# Side-chain replacements in a minibinder against a YwqK family antitoxin

The target was the toxin-antitoxin system YwqK family antitoxin from Candidatus Thioglobus sp., possibly a single domain of it.

Target sequence: MKKLITTILTLTFLSFTNQTSAREQKTFYYPTGEVGQVQEIVNGKASKVTYYHKTSEVKEINEFVDGKPLKATVYHKTGKVKQVQDYVNGKVSKITHYHKTGKVKVVQFSNDKISKITYHHKTGEVTQIRDFVDGKKSKITDYHKTGEVKKVRDF

Starting binder sequence: MSEKERKKELLEEFDEILEAIYIEMTKIHKKMFEIKLKMIEEGLPEDLEEFFNKLSDFFDELQDKYFEVQDEYIEIYDEVEEQ

In silico complex, binder last:
Amino acid sequence: MKKLITTILTLTFLSFTNQTSAREQKTFYYPTGEVGQVQEIVNGKASKVTYYHKTSEVKEINEFVDGKPLKATVYHKTGKVKQVQDYVNGKVSKITHYHKTGKVKVVQFSNDKISKITYHHKTGEVTQIRDFVDGKKSKITDYHKTGEVKKVRDF
Amino acid sequence: MSEKERKKELLEEFDEILEAIYIEMTKIHKKMFEIKLKMIEEGLPEDLEEFFNKLSDFFDELQDKYFEVQDEYIEIYDEVEEQ
């Protein structure tokens, strides 16, 4: 079955700026007719894209500035945040994964290559930090729930 | 070597596998995001868009399964550390 793509264009006039920007919206559908994706376009560039499950729950939201990625938020079908990616200059700088409880589980930091991973217990305390140099594991620090260092491994 | 020490050695090996999988998943996610950007700006042929959606769904399932296994690893790790 061939997918049907339907675009709905909405032009919004900003009254306080006397037409300083153009806003458009495009809607894309699953072959079965449900909304699959909504793109918000500002001045000819995507500013936000929302992806949906066939069952209508938000699956993912991607945000942009001047056509470059800024943030991606991934959701469980329940609507709870599952993962957030933050971008700087169009490159991923941080990825946060969440426990089902909504507390932080894993935080990854990157500057071109992975530089650090922080693991958290379901109750929120840091359990481990991994440091990387040039994308290679360099150090692992384990923590007690109290925040005191339990063990350090150097590589 | 004690049973506890042997368990710790195996857990370190399991951790290496889990870490390697995690790192590769981040590279795959980056590539898939690049393709999403291309779809937004240029479009894809309908058959290739459908195939990409299947890849995206598979990757979502892979991530979910990974974190289920990682949760289980953490529970086992904590249990061994408390012995």

All structures and binding outcomes described here were computed rather than measured.

## Step 1: H29R and D71E

Given H29R and D71E, predicted binding rose above that of the starting design. In the binder's first helix, H29 had hydrogen-bonded to target Q83 and Q85, whereas the longer R29 lay against target I95. In the second helix, D71 had formed a salt bridge with target K105, which E71 gave up. Elsewhere, binder D15 gained a salt bridge to target K137, and binder Y22 and I74 reached target I114 and Y119, respectively. The added nonpolar contact may have outweighed the lost polar bonds. Both replacements were carried forward as the running best.

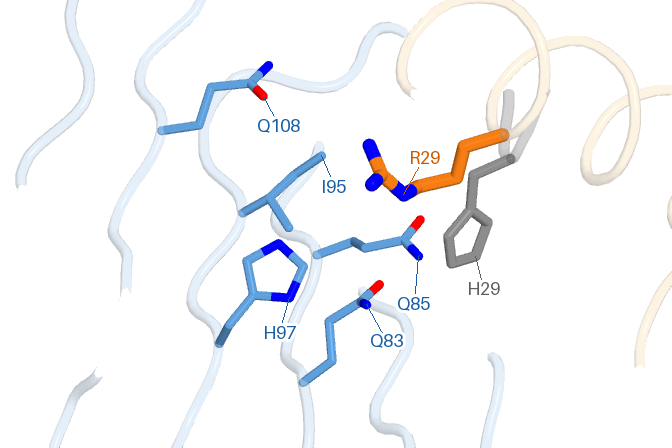
H29R with target Q83, Q85, I95, H97 and Q108, showing the old side chain in gray, the new one in orange and target residues in blue. Here and below, any dashes link polar atoms that lie close in one sampled model; some don't hold up in repeat predictions, and the text doesn't count them.

## Step 2: D15T, I40N and D78Y

D15T, I40N and D78Y together were a large loss for predicted binding. T15 only grazed target R130, where D15 had paired with both R130 and K137. Near the end of the first helix, N40 traded packing on target V49 and F64 for hydrogen bonds to target Q37 and Y51. Y78 lost the salt bridge from D78 to target K150. The new hydrogen bonds apparently could not repay the lost charge pairing and hydrophobic contact, and the set was dropped.

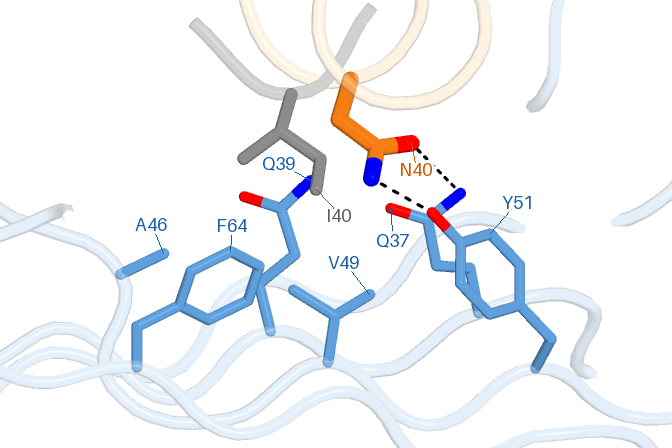
I40N with target Q37, Q39, A46, V49, Y51 and F64.

## Step 3: F33E, F67V and E71M

With F33E, F67V and E71M, the complex was predicted to form about as readily as with the running best. E33 left target P69 but hydrogen-bonded to target Y87. In the second helix, the smaller V67 held on to target K105 and V106 while losing H97, and M71 added contact with target Y119. Gains and losses may have cancelled, and none of these replacements was kept.

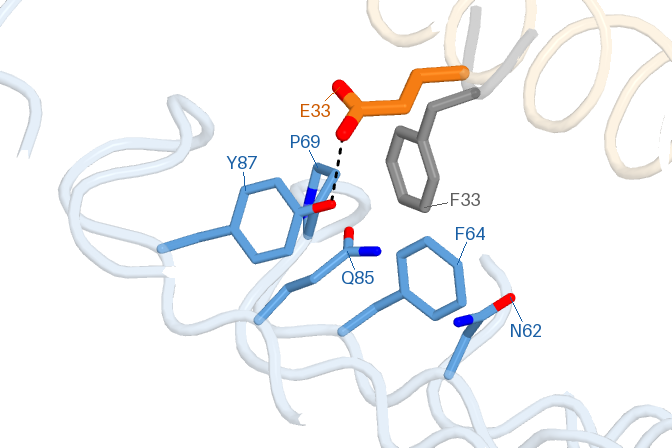
F33E with target N62, F64, P69, Q85 and Y87.

## Step 4: D15E, F67D and Q70W

The predicted effect of D15E, F67D and Q70W was a decrease in binding. E15 still paired with target R130 but exchanged K137 for R153, and W70 rested on target Y119 as Q70 had. D67 formed a salt bridge with target K105, giving up the phenyl ring's contacts with target H97 and V106. A charge on this partly nonpolar patch was a plausible cost, though it was not tested alone. The running best stood.

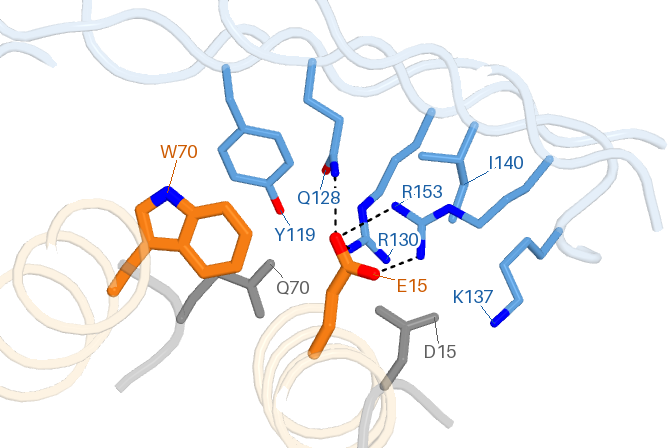
D15E and Q70W with target Y119, Q128, R130, K137, I140 and R153.

## Step 5: I23F

Introduced alone, I23F was an improvement for predicted binding. I23, in the first helix, had made no lasting contact with the target, whereas F23 settled against target I114 and F132. The larger ring probably covered hydrophobic surface that isoleucine could not reach, enough to offset a lost salt bridge between binder E19 and target R130. I23F joined the running best.

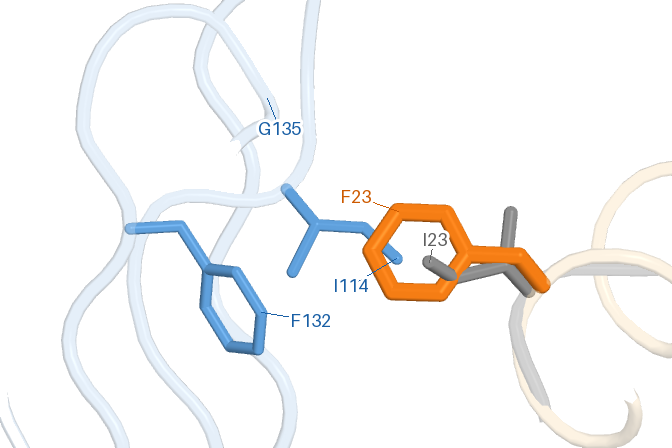
I23F with target I114, F132 and G135.

## Step 6: Y22W and Y77T

Once Y22W and Y77T were made, the binder was expected to grip the target far more loosely than the running best did. W22 retained the hydrogen bond to target Q108 and the contact with I117, but touched V106 in place of I114. Late in the second helix, Y77 had hydrogen-bonded to target K151 and R153 and lain against R153, while the short T77 reached neither. Either replacement could have contributed, and both were discarded.

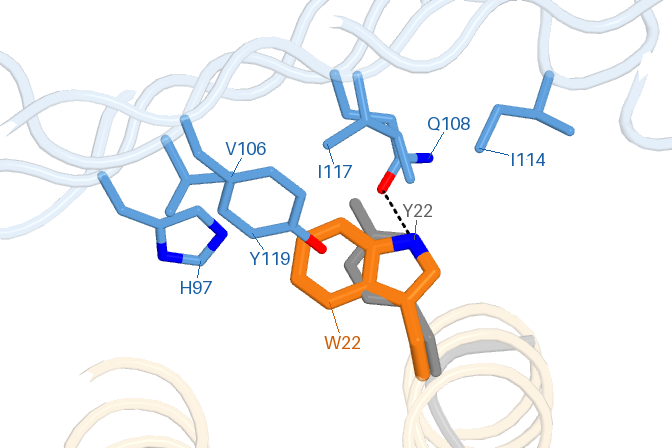
Y22W with target H97, V106, Q108, I114, I117 and Y119.

## Step 7: K8P, Y22W and E81M

Given K8P, Y22W and E81M, predicted binding dropped sharply. W22 again shifted from target I114 to V106. P8 removed a positive charge near target K151, but proline tends to disrupt a helix, and M81 forfeited the salt bridge from E81 to that same lysine. Two large losses sharing Y22W cast suspicion on the bulkier ring without isolating it. The running best was unchanged.

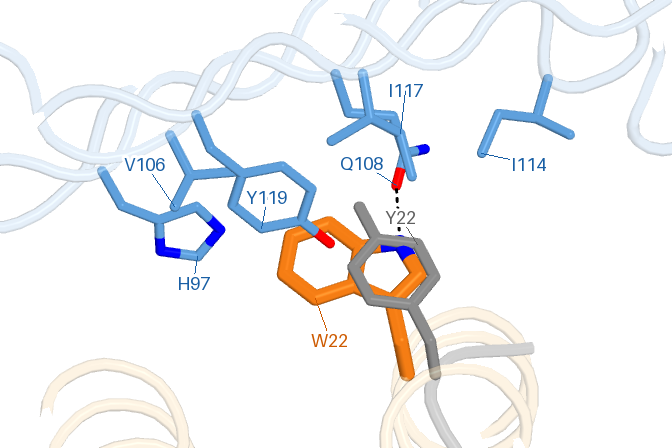
Y22W beside target H97, V106, Q108, I114, I117 and Y119.

## Step 8: F67D, I74N and Y77Q

F67D, I74N and Y77Q amounted to a large loss for predicted binding. F67 had covered target H97, V106 and Y119, but D67 merely brushed target K105. N74 lost the isoleucine's contacts with target Y119 and Q128, and Q77 lost the tyrosine's with target K151 and R153. The binder also shifted on the target, suggesting that these second-helix side chains had jointly anchored it. None was carried forward.

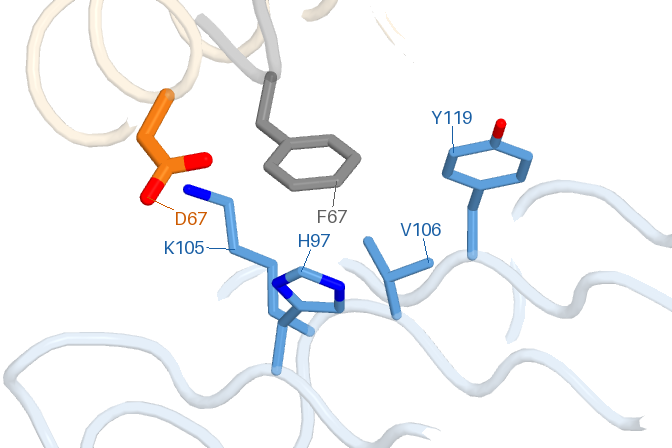
F67D with target H97, K105, V106 and Y119.

## Step 9: Q70I

Upon Q70I, the modelled complex formed about as readily as before. Glutamine and isoleucine both leaned on target Y119 from the second helix, so the more hydrophobic side chain seemed to add little. Q70 stayed in the running best.

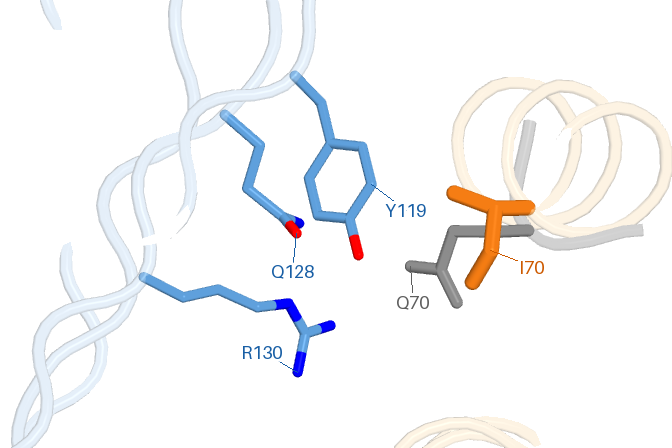
Q70I with target Y119, Q128 and R130.

## Step 10: D15Q and Y77Q

The computed change in binding for D15Q and Y77Q was a decrease. Neutral Q15 touched target R130 but could not form the aspartate's salt bridges to R130 and K137, and Q77 again made no lasting contact. Binder E19 regained its pairing with target R130, evidently without making up the deficit. Both replacements were dropped.

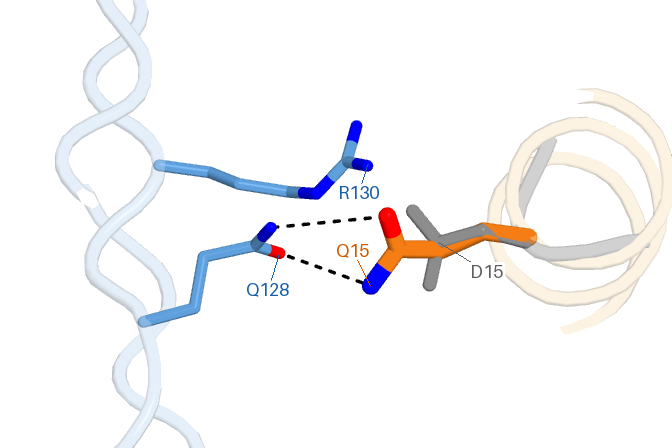
D15Q with target Q128 and R130, with the old binder laid onto the new pose.

## Step 11: K36G and Y77F

Introduced together, K36G and Y77F were a setback for predicted binding. G36 lost the lysine's salt bridge to target E60 and its packing on target Y51, and glycine may also have loosened the first helix. F77 still lay against target K151 and R153 but, lacking the hydroxyl, could not hydrogen-bond to them. The cost could not be divided between the two, and neither was kept.

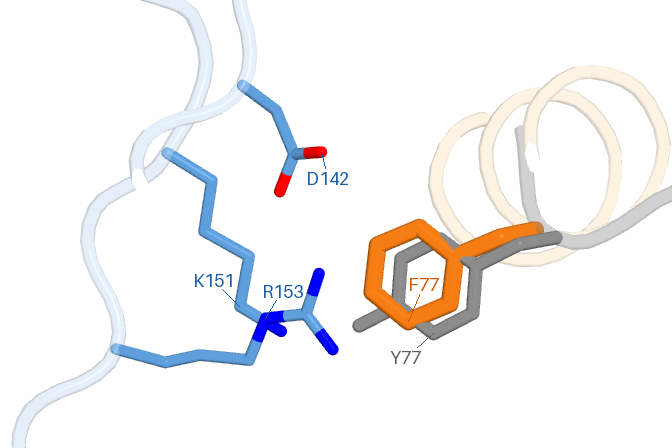
Y77F with target D142, K151 and R153.

## Step 12: F33M and L62A

Once F33M and L62A were made, the binder was predicted to hold the target more tightly than the running best did. M33 kept contact with target P69 but not Y87, and binder R29 gained contact with target Q85. Neither leucine nor alanine at binder position 62 engaged the target. These contacts did not readily explain the gain. Both replacements entered the running best.

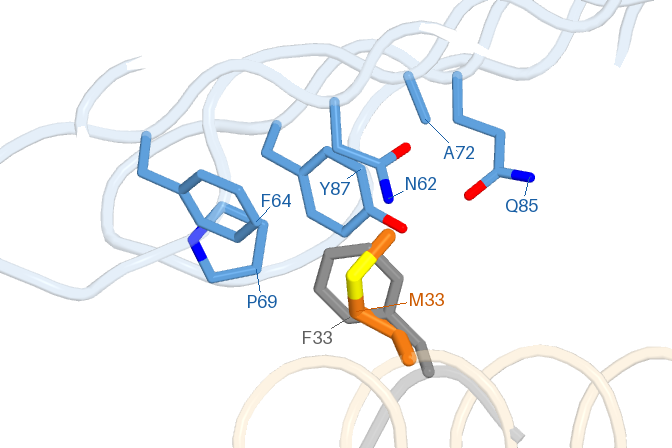
F33M with target N62, F64, P69, A72, Q85 and Y87.

## Step 13: K8Q

Given K8Q, predicted binding stayed about level. Q8 removed the like-charge approach to target K151 and made no lasting contact of its own. Any repulsion there was probably weak, and K8 was retained.

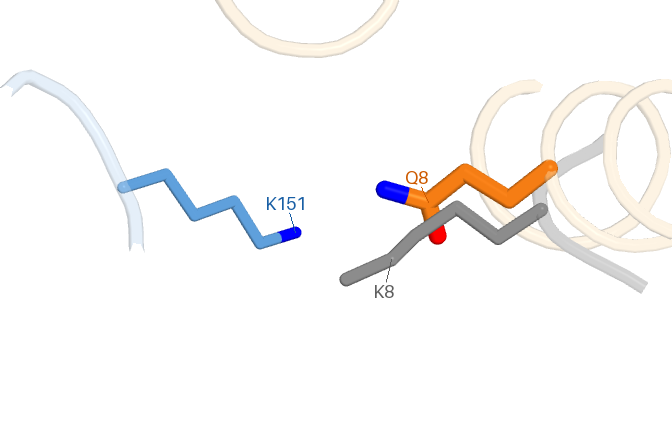
K8Q with target K151.

## Step 14: Y22L, Y66L and F67M

Y22L, Y66L and F67M were a loss for predicted binding. L22 lost the hydrogen bond to target Q108 and most of the tyrosine's packing, while L66 gave up only a glancing contact with target Y119. M67 kept target H97 and V106 but lost K105 and Y119. Because the smaller V67 had been tolerated in step 3, position 22 was the likelier source of the loss. The set was discarded.

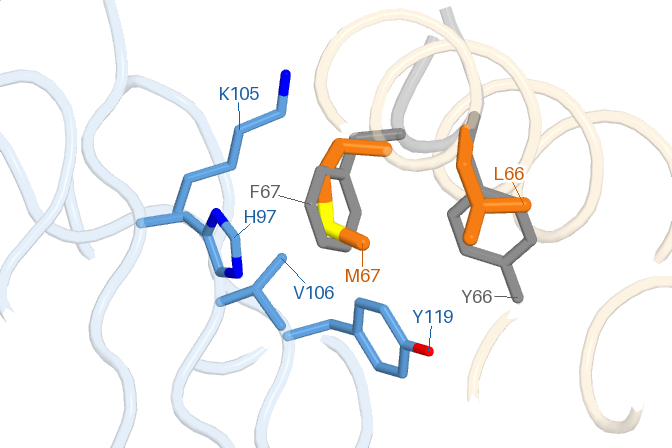
F67M and Y66L with target H97, K105, V106 and Y119.

## Step 15: K36R, I74F and Q83M

With K36R, I74F and Q83M in the binder, the complex was expected to form about as readily. R36 kept the salt bridge to target E60 and added packing on target Y51. F74 met target Y119 and Q128 as I74 had, but binder F67 lost contact with Y119 and binder Y77 stopped packing on target R153, perhaps through crowding. Binder residue 83, at the chain's end, stayed clear of the target. The running best stood.

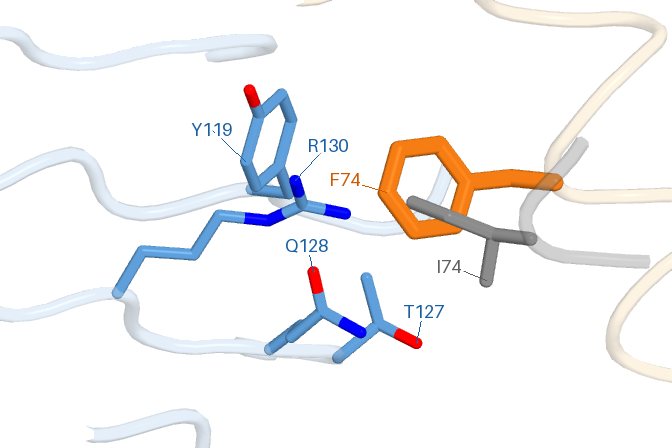
I74F with target Y119, T127, Q128 and R130.

## Step 16: I40L and I74F

For I40L and I74F, essentially no change in binding was predicted. L40 preserved the hydrophobic contact with target V49 and F64 and also reached target Q39 and A46. F74 was accompanied by the same neighbouring losses as in step 15, which may have offset any benefit. Neither replacement was adopted.

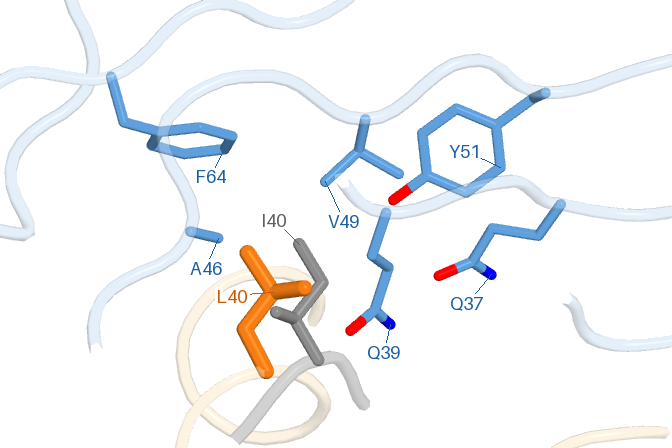
I40L with target Q37, Q39, A46, V49, Y51 and F64.

## Step 17: T26D, K36R and L44N

Introduced together, T26D, K36R and L44N were an improvement for predicted binding. T26 had only skimmed target Q108 and I114, whereas D26 hydrogen-bonded to the former and lay against the latter. R36 again engaged target E60 and Y51. In the loop between the helices, N44 rested on target F28 and hydrogen-bonded to target Q37, where L44 had made no lasting contact. Binder R29 also gained a hydrogen bond to target Y87. The gain may have been shared among these additions, and all three replacements were kept.

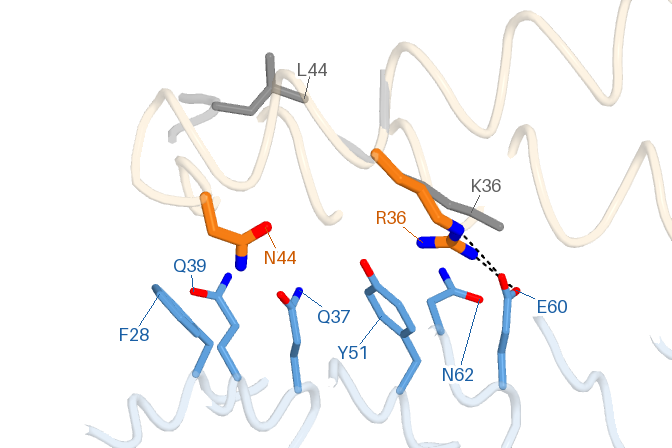
K36R and L44N with target F28, Q37, Q39, Y51, E60 and N62.

## The overall best design

The design from step 17 was the best overall, carrying I23F, T26D, H29R, F33M, K36R, L44N, L62A and D71E. Its interface was modelled with confidence, and its predicted binding was far better than that of the start.

Final binder sequence: MSEKERKKELLEEFDEILEAIYFEMDKIRKKMMEIRLKMIEEGNPEDLEEFFNKLSDFFDEAQDKYFEVQEEYIEIYDEVEEQ

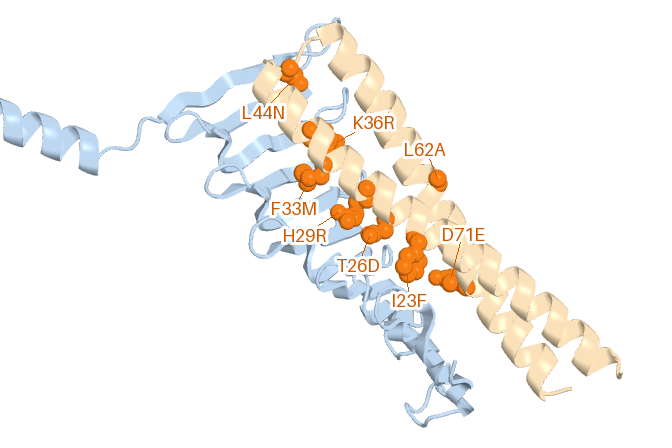
The final complex, with the target in pale blue, the binder in pale orange and side chains differing from the start as orange spheres.

## What the predictions favored

The predictions favored two helices laid across the target's strands, with nonpolar side chains on its hydrophobic patches. Binder F23 against target I114 and F132 was the only gain traced to a single replacement. Beside it, tyrosine was preferred at binder position 22, bonding to target Q108. Nonpolar residues suited binder position 40 on target F64, position 67 on target H97 and V106, and position 74 on target Y119.

Among polar contacts, the predictions favored binder D15 near target R130 and K137, lysine or arginine at position 36 near target E60, and Y77 with its hydroxyl toward target K151 and R153. Binder D26, R29, M33 and N44 each arrived in an improving combination, while glutamine at position 8 and isoleucine at 70 made little difference.

Choices to avoid, all inferred from combined replacements, were small polar residues at binder positions 40, 67 and 74, tryptophan or leucine at 22, and proline or glycine within the first helix. Predicted binding also fell in every step that replaced binder D15 or Y77, or removed the acids at 78 and 81 that faced target K150 and K151.